Ribosomal protein mL53, from the large subunit in Ustilaginales, poses a mixed chemical problem: greasy side chains lie close to an arginine-bearing helix, and a binder must fit against both without stranding charged or polar groups away from water.

Target sequence: MSLPASSLRQITSVHLSFAPLSSSQSARSLRLFLARLPARPPAAGMDLPEIKATTVSRDQDQCITVTYRNKQTLQFDEKAVRVGIADLVRKIEAPAKALKLKEEGL

Starting nanobody (VHH): QVQLQESGGGLVQPGGSLRLSCAASGFTDDFAWMYWVRQAPEKGLEWVSTIIGRFNLIYYKDSVKGRFTVSRDNAKNTLYLQMNSLKPEDAAQYYCAKIDVSEYDDYDYPDSRGQGTQVTVSS

A model of the two together, with the target as the first chain:
């Protein structure tokens, strides 16, 4: 599962903190999430979020930090990302859906 | 499946340079995530560098920052590791690896990697 274009429009940046050699659920979900982001804008005039990553040594330090169009920044810590990719997408998408309801998408 | 083949290793003096190559074959390069690892005798696998190809994001182990550079040639489906200012502690078998982003339901380590190429640093 991947973020739909309507939710992706509401995200301005994504920052992953990942353990490079980890095989944990959190590591797998973070890698899948990043791997399933589009490399090109899915629609004309749409900007992709800025993507940054850093490495950590311990599994418990893994997280994903998402900034939305309203400048809200949320960190989903290791426990929050210790889920399957579909659940991770739903967690990240929830604030984007709330923003979409307040405004028309691009 | 992905086929990966490393090359470019050899014997070099301390302070010398080598460029390793990782040739991917059997399909077009749309890898989401590739990395370099190394293994010295009687030691475990050590992470060296990660490249997230679609976003050109490159990350290095602290001890190699400033000395090693990852690059890639999409036309040749090849990942490079330029190693400068080599030290005895860099001596190892070097592997490139790809994380398989399809279909694993359980936690898994990436297991697509080549046979490696040996880097020896000796005075």
């Amino acid at each position: 599962m991947s973020l739909p274009a309507s939710s992706l429009r509401q995200i301005t940046s994504v920052h992953l903190s990942f353990a490079p050699l980890s095989s944990s659920q959190s590591a797998r979900s973070l890698r899948l999430f990043l791997a399933r982001l589009p490399a090109r804008p899915p629609a004309a005039g749409m900007d992709l979020p800025e993507i940054k990553a850093t490495t950590v040594s311990r599994d418990q330090d893994q997280c994903i930090t998402v900034t939305y169009r309203n400048k809200q920044t949320l960190q989903f810590d290791e426990k929050a990302v210790r889920v399957g990719i579909a659940d991770l997408v739903r967690k990240i998408e929830a604030p984007a859906k709330a923003l979409k309801l307040k405004e028309e998408g691009l | 499946q992905v086929q990966l083949q490393e090359s470019g290793g050899g014997l070099v003096q301390p302070g010398g340079s080598l460029r390793l190559s990782c040739a991917a074959s059997g399909f077009t390069d749309d890898f989401a995530w590739m990395y370099w690892v190394r293994q010295a005798p009687e030691k475990g696998l050590e992470w060296v560098s990660t490249i997230i190809g679609r976003f050109n994001l490159i990350y290095y182990k602290d001890s190699v920052k400033g000395r090693f550079t990852v690059s890639r040639d999409n036309a040749k489906n090849t990942l490079y590791l330029q190693m400068n200012s080599l030290k005895p502690e860099d001596a190892a078998q070097y592997y490139c690896a790809k994380i398989d982003v399809s279909e694993y339901d359980d936690y898994d380590y990436p297991d697509s990697r080549g046979q490696g190429t040996q880097v020896t640093v000796s005075s």

All structures and changes in binding described here were predicted by computer, and none was measured experimentally. Each design was compared with its parent, the best design up to that point. Residues are numbered sequentially along each chain, not by an antibody scheme, and all mutations were in the binder.

## Design 1: Proline in CDR1

A32->P was predicted to be harmless but no help. Proline restricts a loop's motion, yet the nanobody could not be placed reliably on the target with either residue. The starting sequence remained the parent.

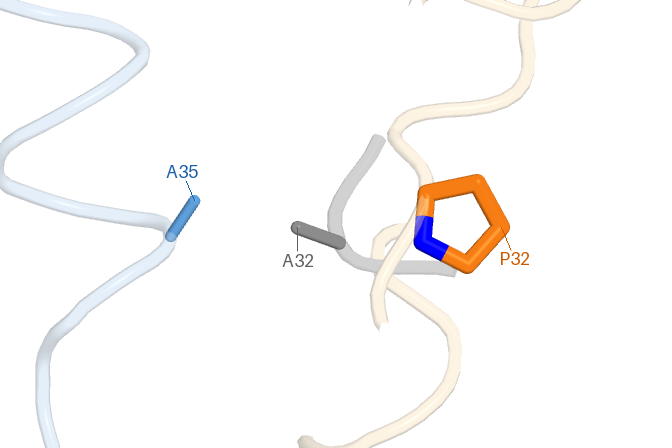
Binder mutation A32->P beside target A35, with the old side chain in gray, the new one in orange and the target in blue. Each close-up shows one of several predicted models, with close polar atoms joined by dashes; the description keeps to bonds found in a majority of the models.

## Design 2: A longer acid in CDR3

The predicted effect of D105->E was neutral. The side chain grew by one carbon and kept its charge, and the binding arrangement stayed uncertain. The mutation was dropped.

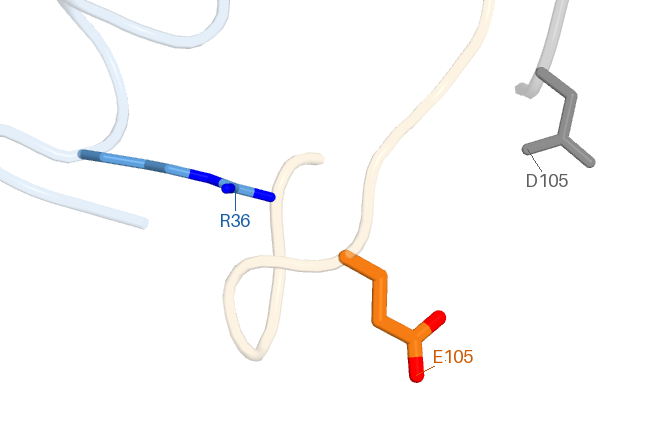
D105->E near target R36, with the old binder laid onto the new pose.

## Design 3: Replacing two aromatics

W33->E in CDR1 and Y109->L in CDR3 were together predicted to be harmful, and were discarded. Neither this design nor its parent docked convincingly, so contacts could not explain the decline.

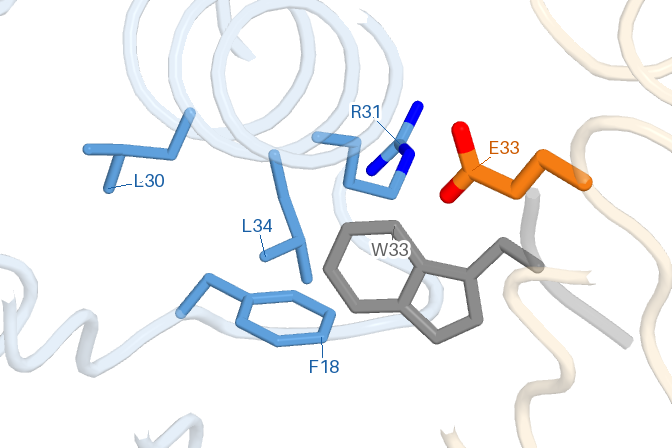
W33->E with target F18, L30, R31 and L34.

## Design 4: Tyrosine and threonine

Pairing F55->Y in CDR2 with Y109->T in CDR3 made no real predicted difference. One mutation added a hydroxyl and the other removed a ring, but the complex remained ill defined, and the parent was retained.

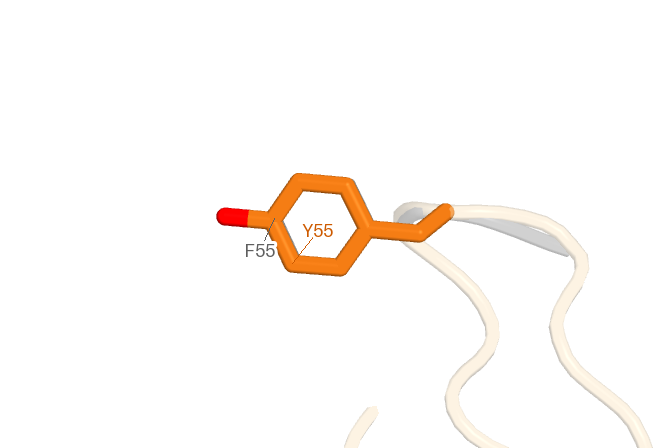
F55->Y, with the old binder laid onto the new pose and no target residue near enough to draw.

## Design 5: Proline in CDR3

E103->P was predicted to be very helpful. The nanobody now took up a definite position, with its P103 resting against target A35 and forming a backbone-to-backbone hydrogen bond with target M1. Proline's ring limits backbone rotation, so it may have held CDR3 in a shape suited to the site. This design became the parent.

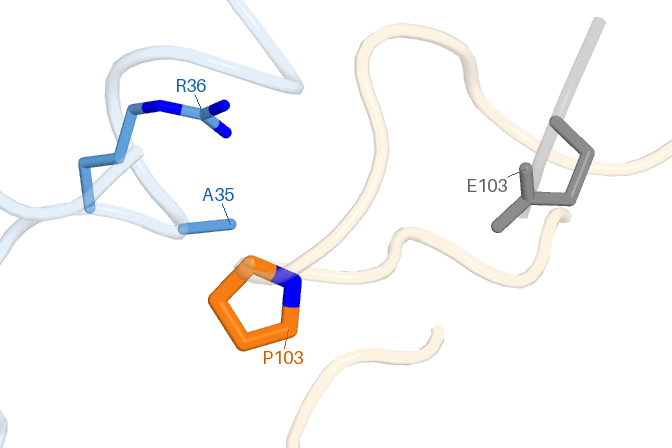
E103->P near target A35 and R36, with the old binder laid onto the new pose.

## Design 6: Two leucines in CDR2

R54->L with F55->L had a strongly negative predicted effect. In the parent, binder R54 hydrogen-bonded to the backbone of target L37 and touched A39, while binder F55 nestled among target L34, L37, A39 and I51. Leucine offers neither a side-chain hydrogen bond nor a broad ring. The design lost its defined placement and was rejected.

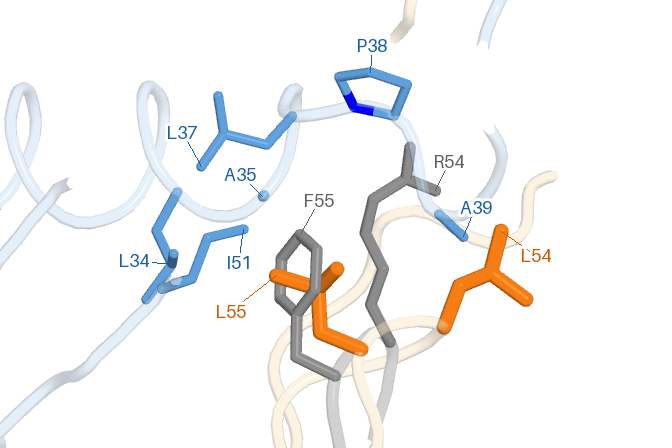
R54->L and F55->L with target L34, A35, L37, P38, A39 and I51.

## Design 7: Aspartate at 107

Y107->D in CDR3 was predicted to be very harmful and was not kept. The tyrosine had only grazed target L32, and the aspartate only grazed target R28. Elsewhere, binder R54 gained a hydrogen bond to the backbone of target A35, but binder F55 lost target A39 and binder D108 lost its salt bridge to target R31. The damage may therefore have been indirect.

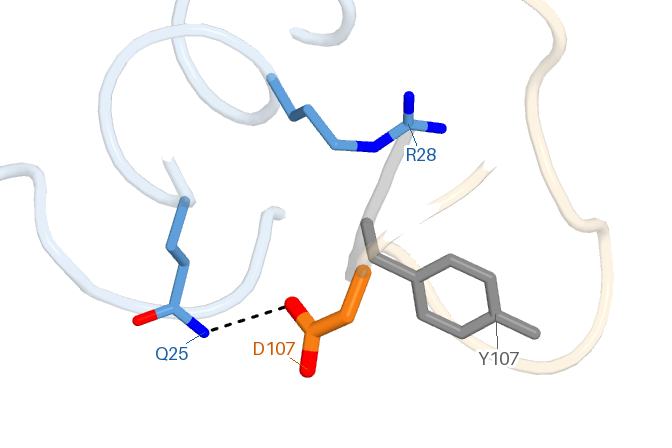
Y107->D near target Q25 and R28, with the old binder laid onto the new pose.

## Design 8: Glutamate at 33, tyrosine at 105

For W33->E with D105->Y, the prediction was sharply negative. Binder W33 had lain against target L16, F18, R31 and L34, whereas binder D105 only brushed target L32 and R36. Putting a charge into the tryptophan's largely greasy seat was the likelier problem, though the pair was not separated. No reliable complex emerged, and the parent stood.

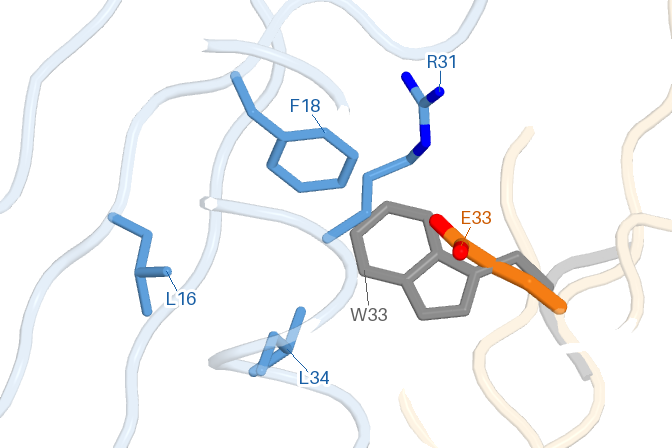
W33->E with target L16, F18, R31 and L34.

## Design 9: Threonine at 55

On its own, F55->T was predicted to do great harm. Small, polar threonine probably could not cover the patch of target L34, L37, A39 and I51 as phenylalanine had, and the docking became uncertain. Binder F55 stayed.

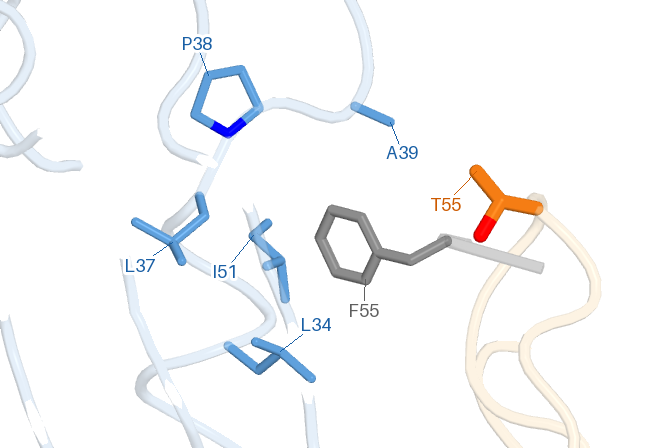
F55->T with target L34, L37, P38, A39 and I51, the variant laid onto the parent's pose.

## Design 10: Tryptophan at 59, leucine at 108

Y59->W in CDR2 and D108->L in CDR3 were predicted to be very harmful. Binder Y59 had touched target F18, A53 and T55 and hydrogen-bonded to the A53 backbone, while binder D108 formed salt bridges with target R28 and R31. Leucine cannot pair with those charges, and tryptophan may have been too bulky. The design had no dependable placement and was dropped.

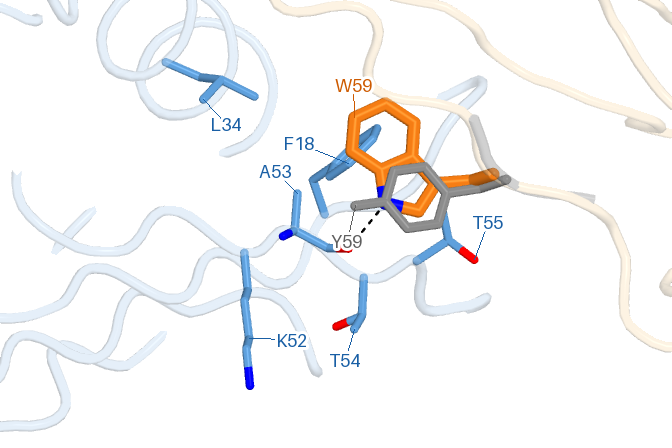
Y59->W with target F18, L34 and K52 through T55.

## Design 11: Asparagine at 59, glutamate at 108

The predicted effect of Y59->N with D108->E was strongly positive. The smaller N59 still touched target F18 and T55 and bonded to the target A53 backbone. Binder E108 kept the salt bridge to target R31 and reached target L32, while touching R28 without the earlier bridge.

The surroundings also shifted. Binder L57 met target K52, and the backbones of binder S102 and D106 gained hydrogen bonds to target R36 and R28, respectively. Binder Y35 lost target P20, and binder D106 lost target I85. Neither mutation could be credited alone, and both passed into the new parent.

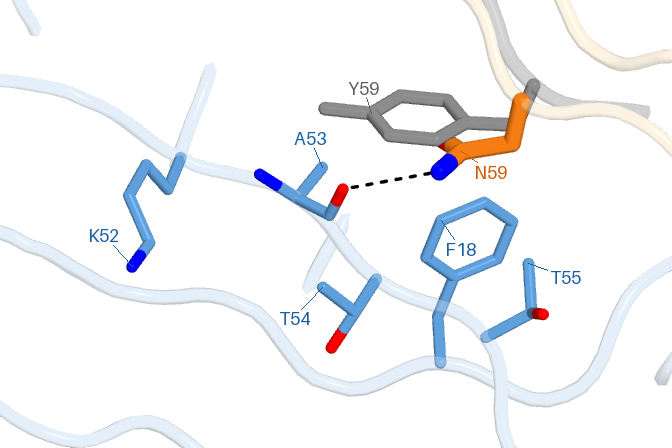
Y59->N with target F18 and K52 through T55.

## Design 12: Aspartate at 33, glutamine at 99

Combining W33->D with I99->Q in CDR3 was predicted to be very harmful. Both original residues had leaned on target R31, and W33 also covered target L16, F18 and L34. The polar replacements presumably gave up that packing, and no clear binding arrangement survived. Neither was kept.

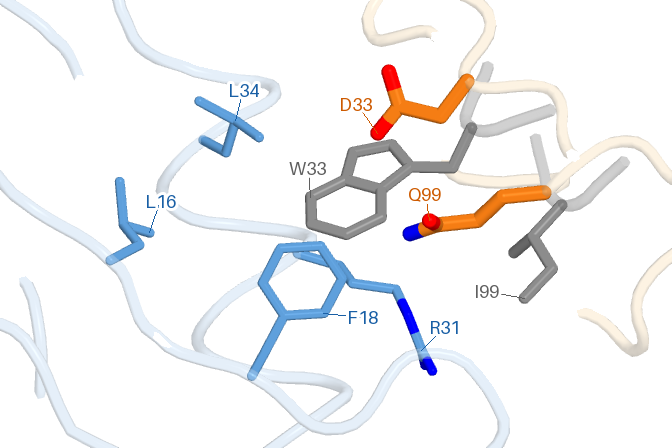
W33->D and I99->Q with target L16, F18, R31 and L34.

## Design 13: Tryptophan at 104, arginine at 108

A large negative effect was predicted for Y104->W with E108->R, both in CDR3. Binder Y104 had only skimmed target M1 and R36, but binder E108 had paired with target R31, which would be expected to repel an arginine. Neither new residue held a lasting contact. Binder F55, N59 and S102 also lost their links to target P38, F18 and R36, respectively. The parent was retained.

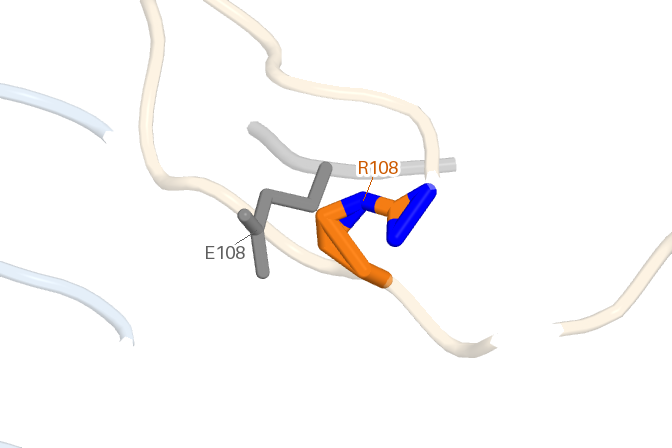
E108->R, with the old binder laid onto the new pose and no target residue near enough to draw.

## Design 14: Methionine at 33, glutamate at 103

W33->M with the reversion P103->E was predicted to be highly harmful and was rejected. Methionine lacks the flat ring that had covered target L16, F18, R31 and L34, and losing proline may have loosened the backbone that bonded to target M1 and R36. Either could explain why the docking became uncertain.

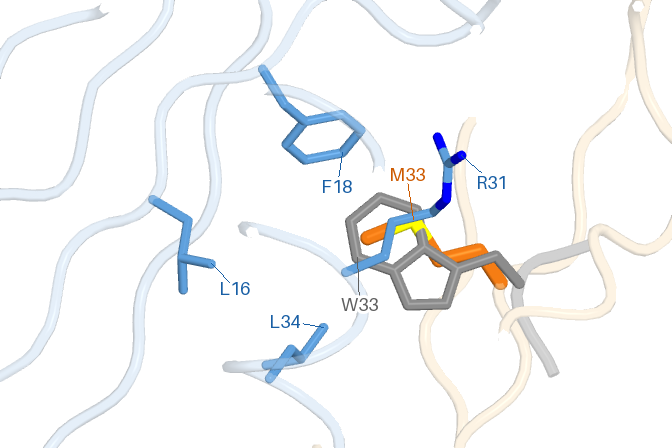
W33->M with target L16, F18, R31 and L34.

## Design 15: Tyrosine at 55, methionine at 57

The CDR2 pair F55->Y and L57->M had a strongly negative predicted effect. Binder Y55 hydrogen-bonded to the backbones of target L34 and L37 but gave up packing against L37, P38 and A39. Binder M57 added target A53 to leucine's contacts with I51 and K52. Binder P103 gained a contact, while binder N59, V101 and D105 lost interactions. The new hydrogen bonds apparently did not repay these losses, and the parent stood.

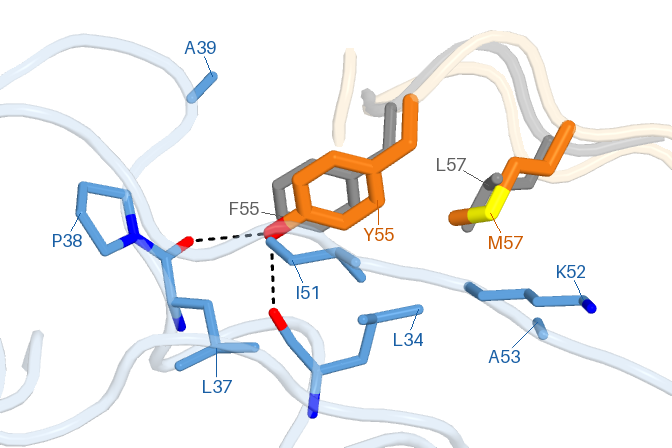
F55->Y and L57->M with target L34, L37 through A39, and I51 through A53.

## Design 16: Methionine at 57 alone

L57->M was predicted to be harmful by itself and was dropped. Methionine again reached target A53, and binder P103 and D106 gained packing against target A35 and I85. However, their backbone hydrogen bonds to target R36 and R28 disappeared, and binder N59 left target F18. The milder decline suggested that tyrosine had added its own cost in design 15.

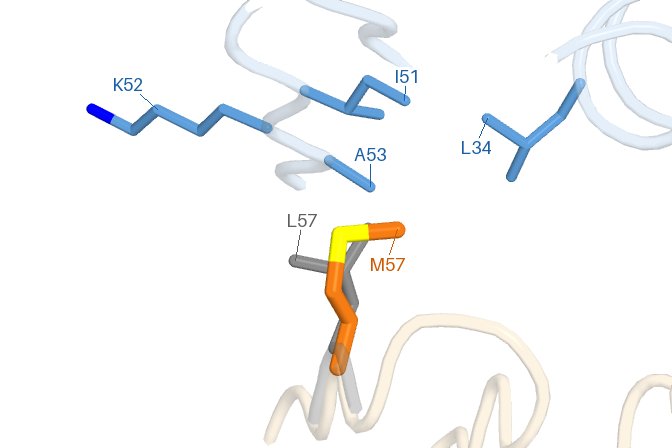
L57->M with target L34, I51, K52 and A53.

## Design 17: Leucine at 53, glutamate at 107

G53->L in CDR2 with Y107->E in CDR3 was predicted to be helpful, and both were kept. Binder position 53 made no consistent target contact before or after. Binder Y107 had lightly touched target R28 and L32, and E107 only brushed L32, so these contacts did not explain the gain. Loop shape or attraction to the target's arginines may have contributed, but charge alone was a doubtful explanation, since aspartate at 107 had fared badly in an earlier parent.

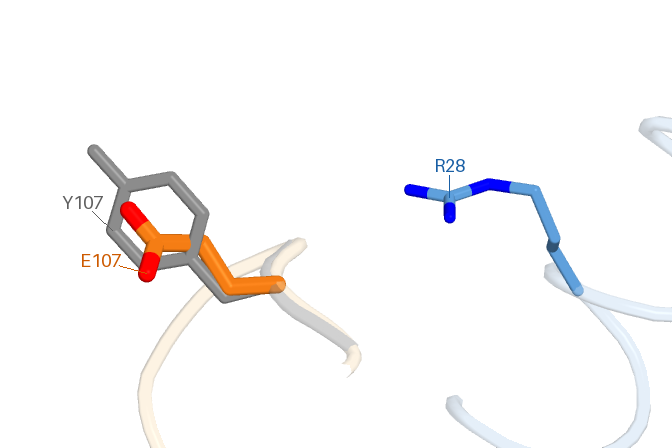
Y107->E near target R28.

## What the predictions favored

Design 17 was the best overall, with a confidently modelled interface and far better predicted binding than the start. It carried G53->L, Y59->N, E103->P, Y107->E and D108->E.

Final sequence: QVQLQESGGGLVQPGGSLRLSCAASGFTDDFAWMYWVRQAPEKGLEWVSTIILRFNLINYKDSVKGRFTVSRDNAKNTLYLQMNSLKPEDAAQYYCAKIDVSPYDDEEYPDSRGQGTQVTVSS

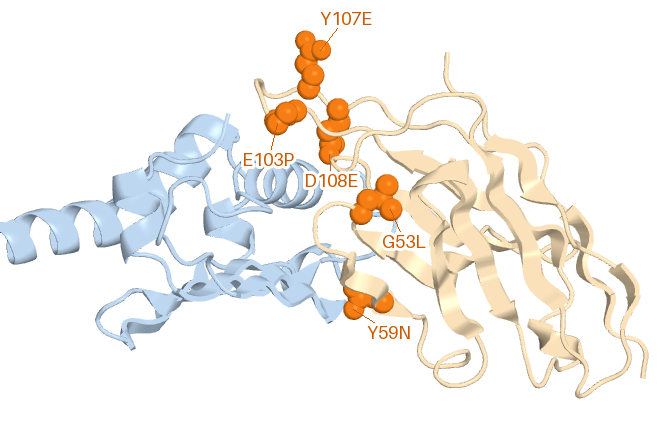
The final complex, with the target in pale blue, the binder in pale orange and side chains that differ from the start as orange spheres.

Over the target's greasy surface, the predictions favored aromatic rings: binder W33 against target L16, F18, R31 and L34, and binder F55 against target L34, L37, P38, A39 and I51. Nearby, binder R54 and N59 supplied hydrogen bonds to the target backbone, and leucine was preferred to methionine at binder 57. Binder Y35, V37 and W47 covered target L21 but were never varied.

Along the arginine-bearing helix, the favored CDR3 had proline at 103, backbone groups bonded to target M1, R28 and R36, and an acid at 108, where the final glutamate paired with target R28 and R31. The predictions argued against acids at binder 33, threonine or tyrosine at 55, aspartate at 107, and leucine or arginine at 108, although several of these were tested only alongside another mutation.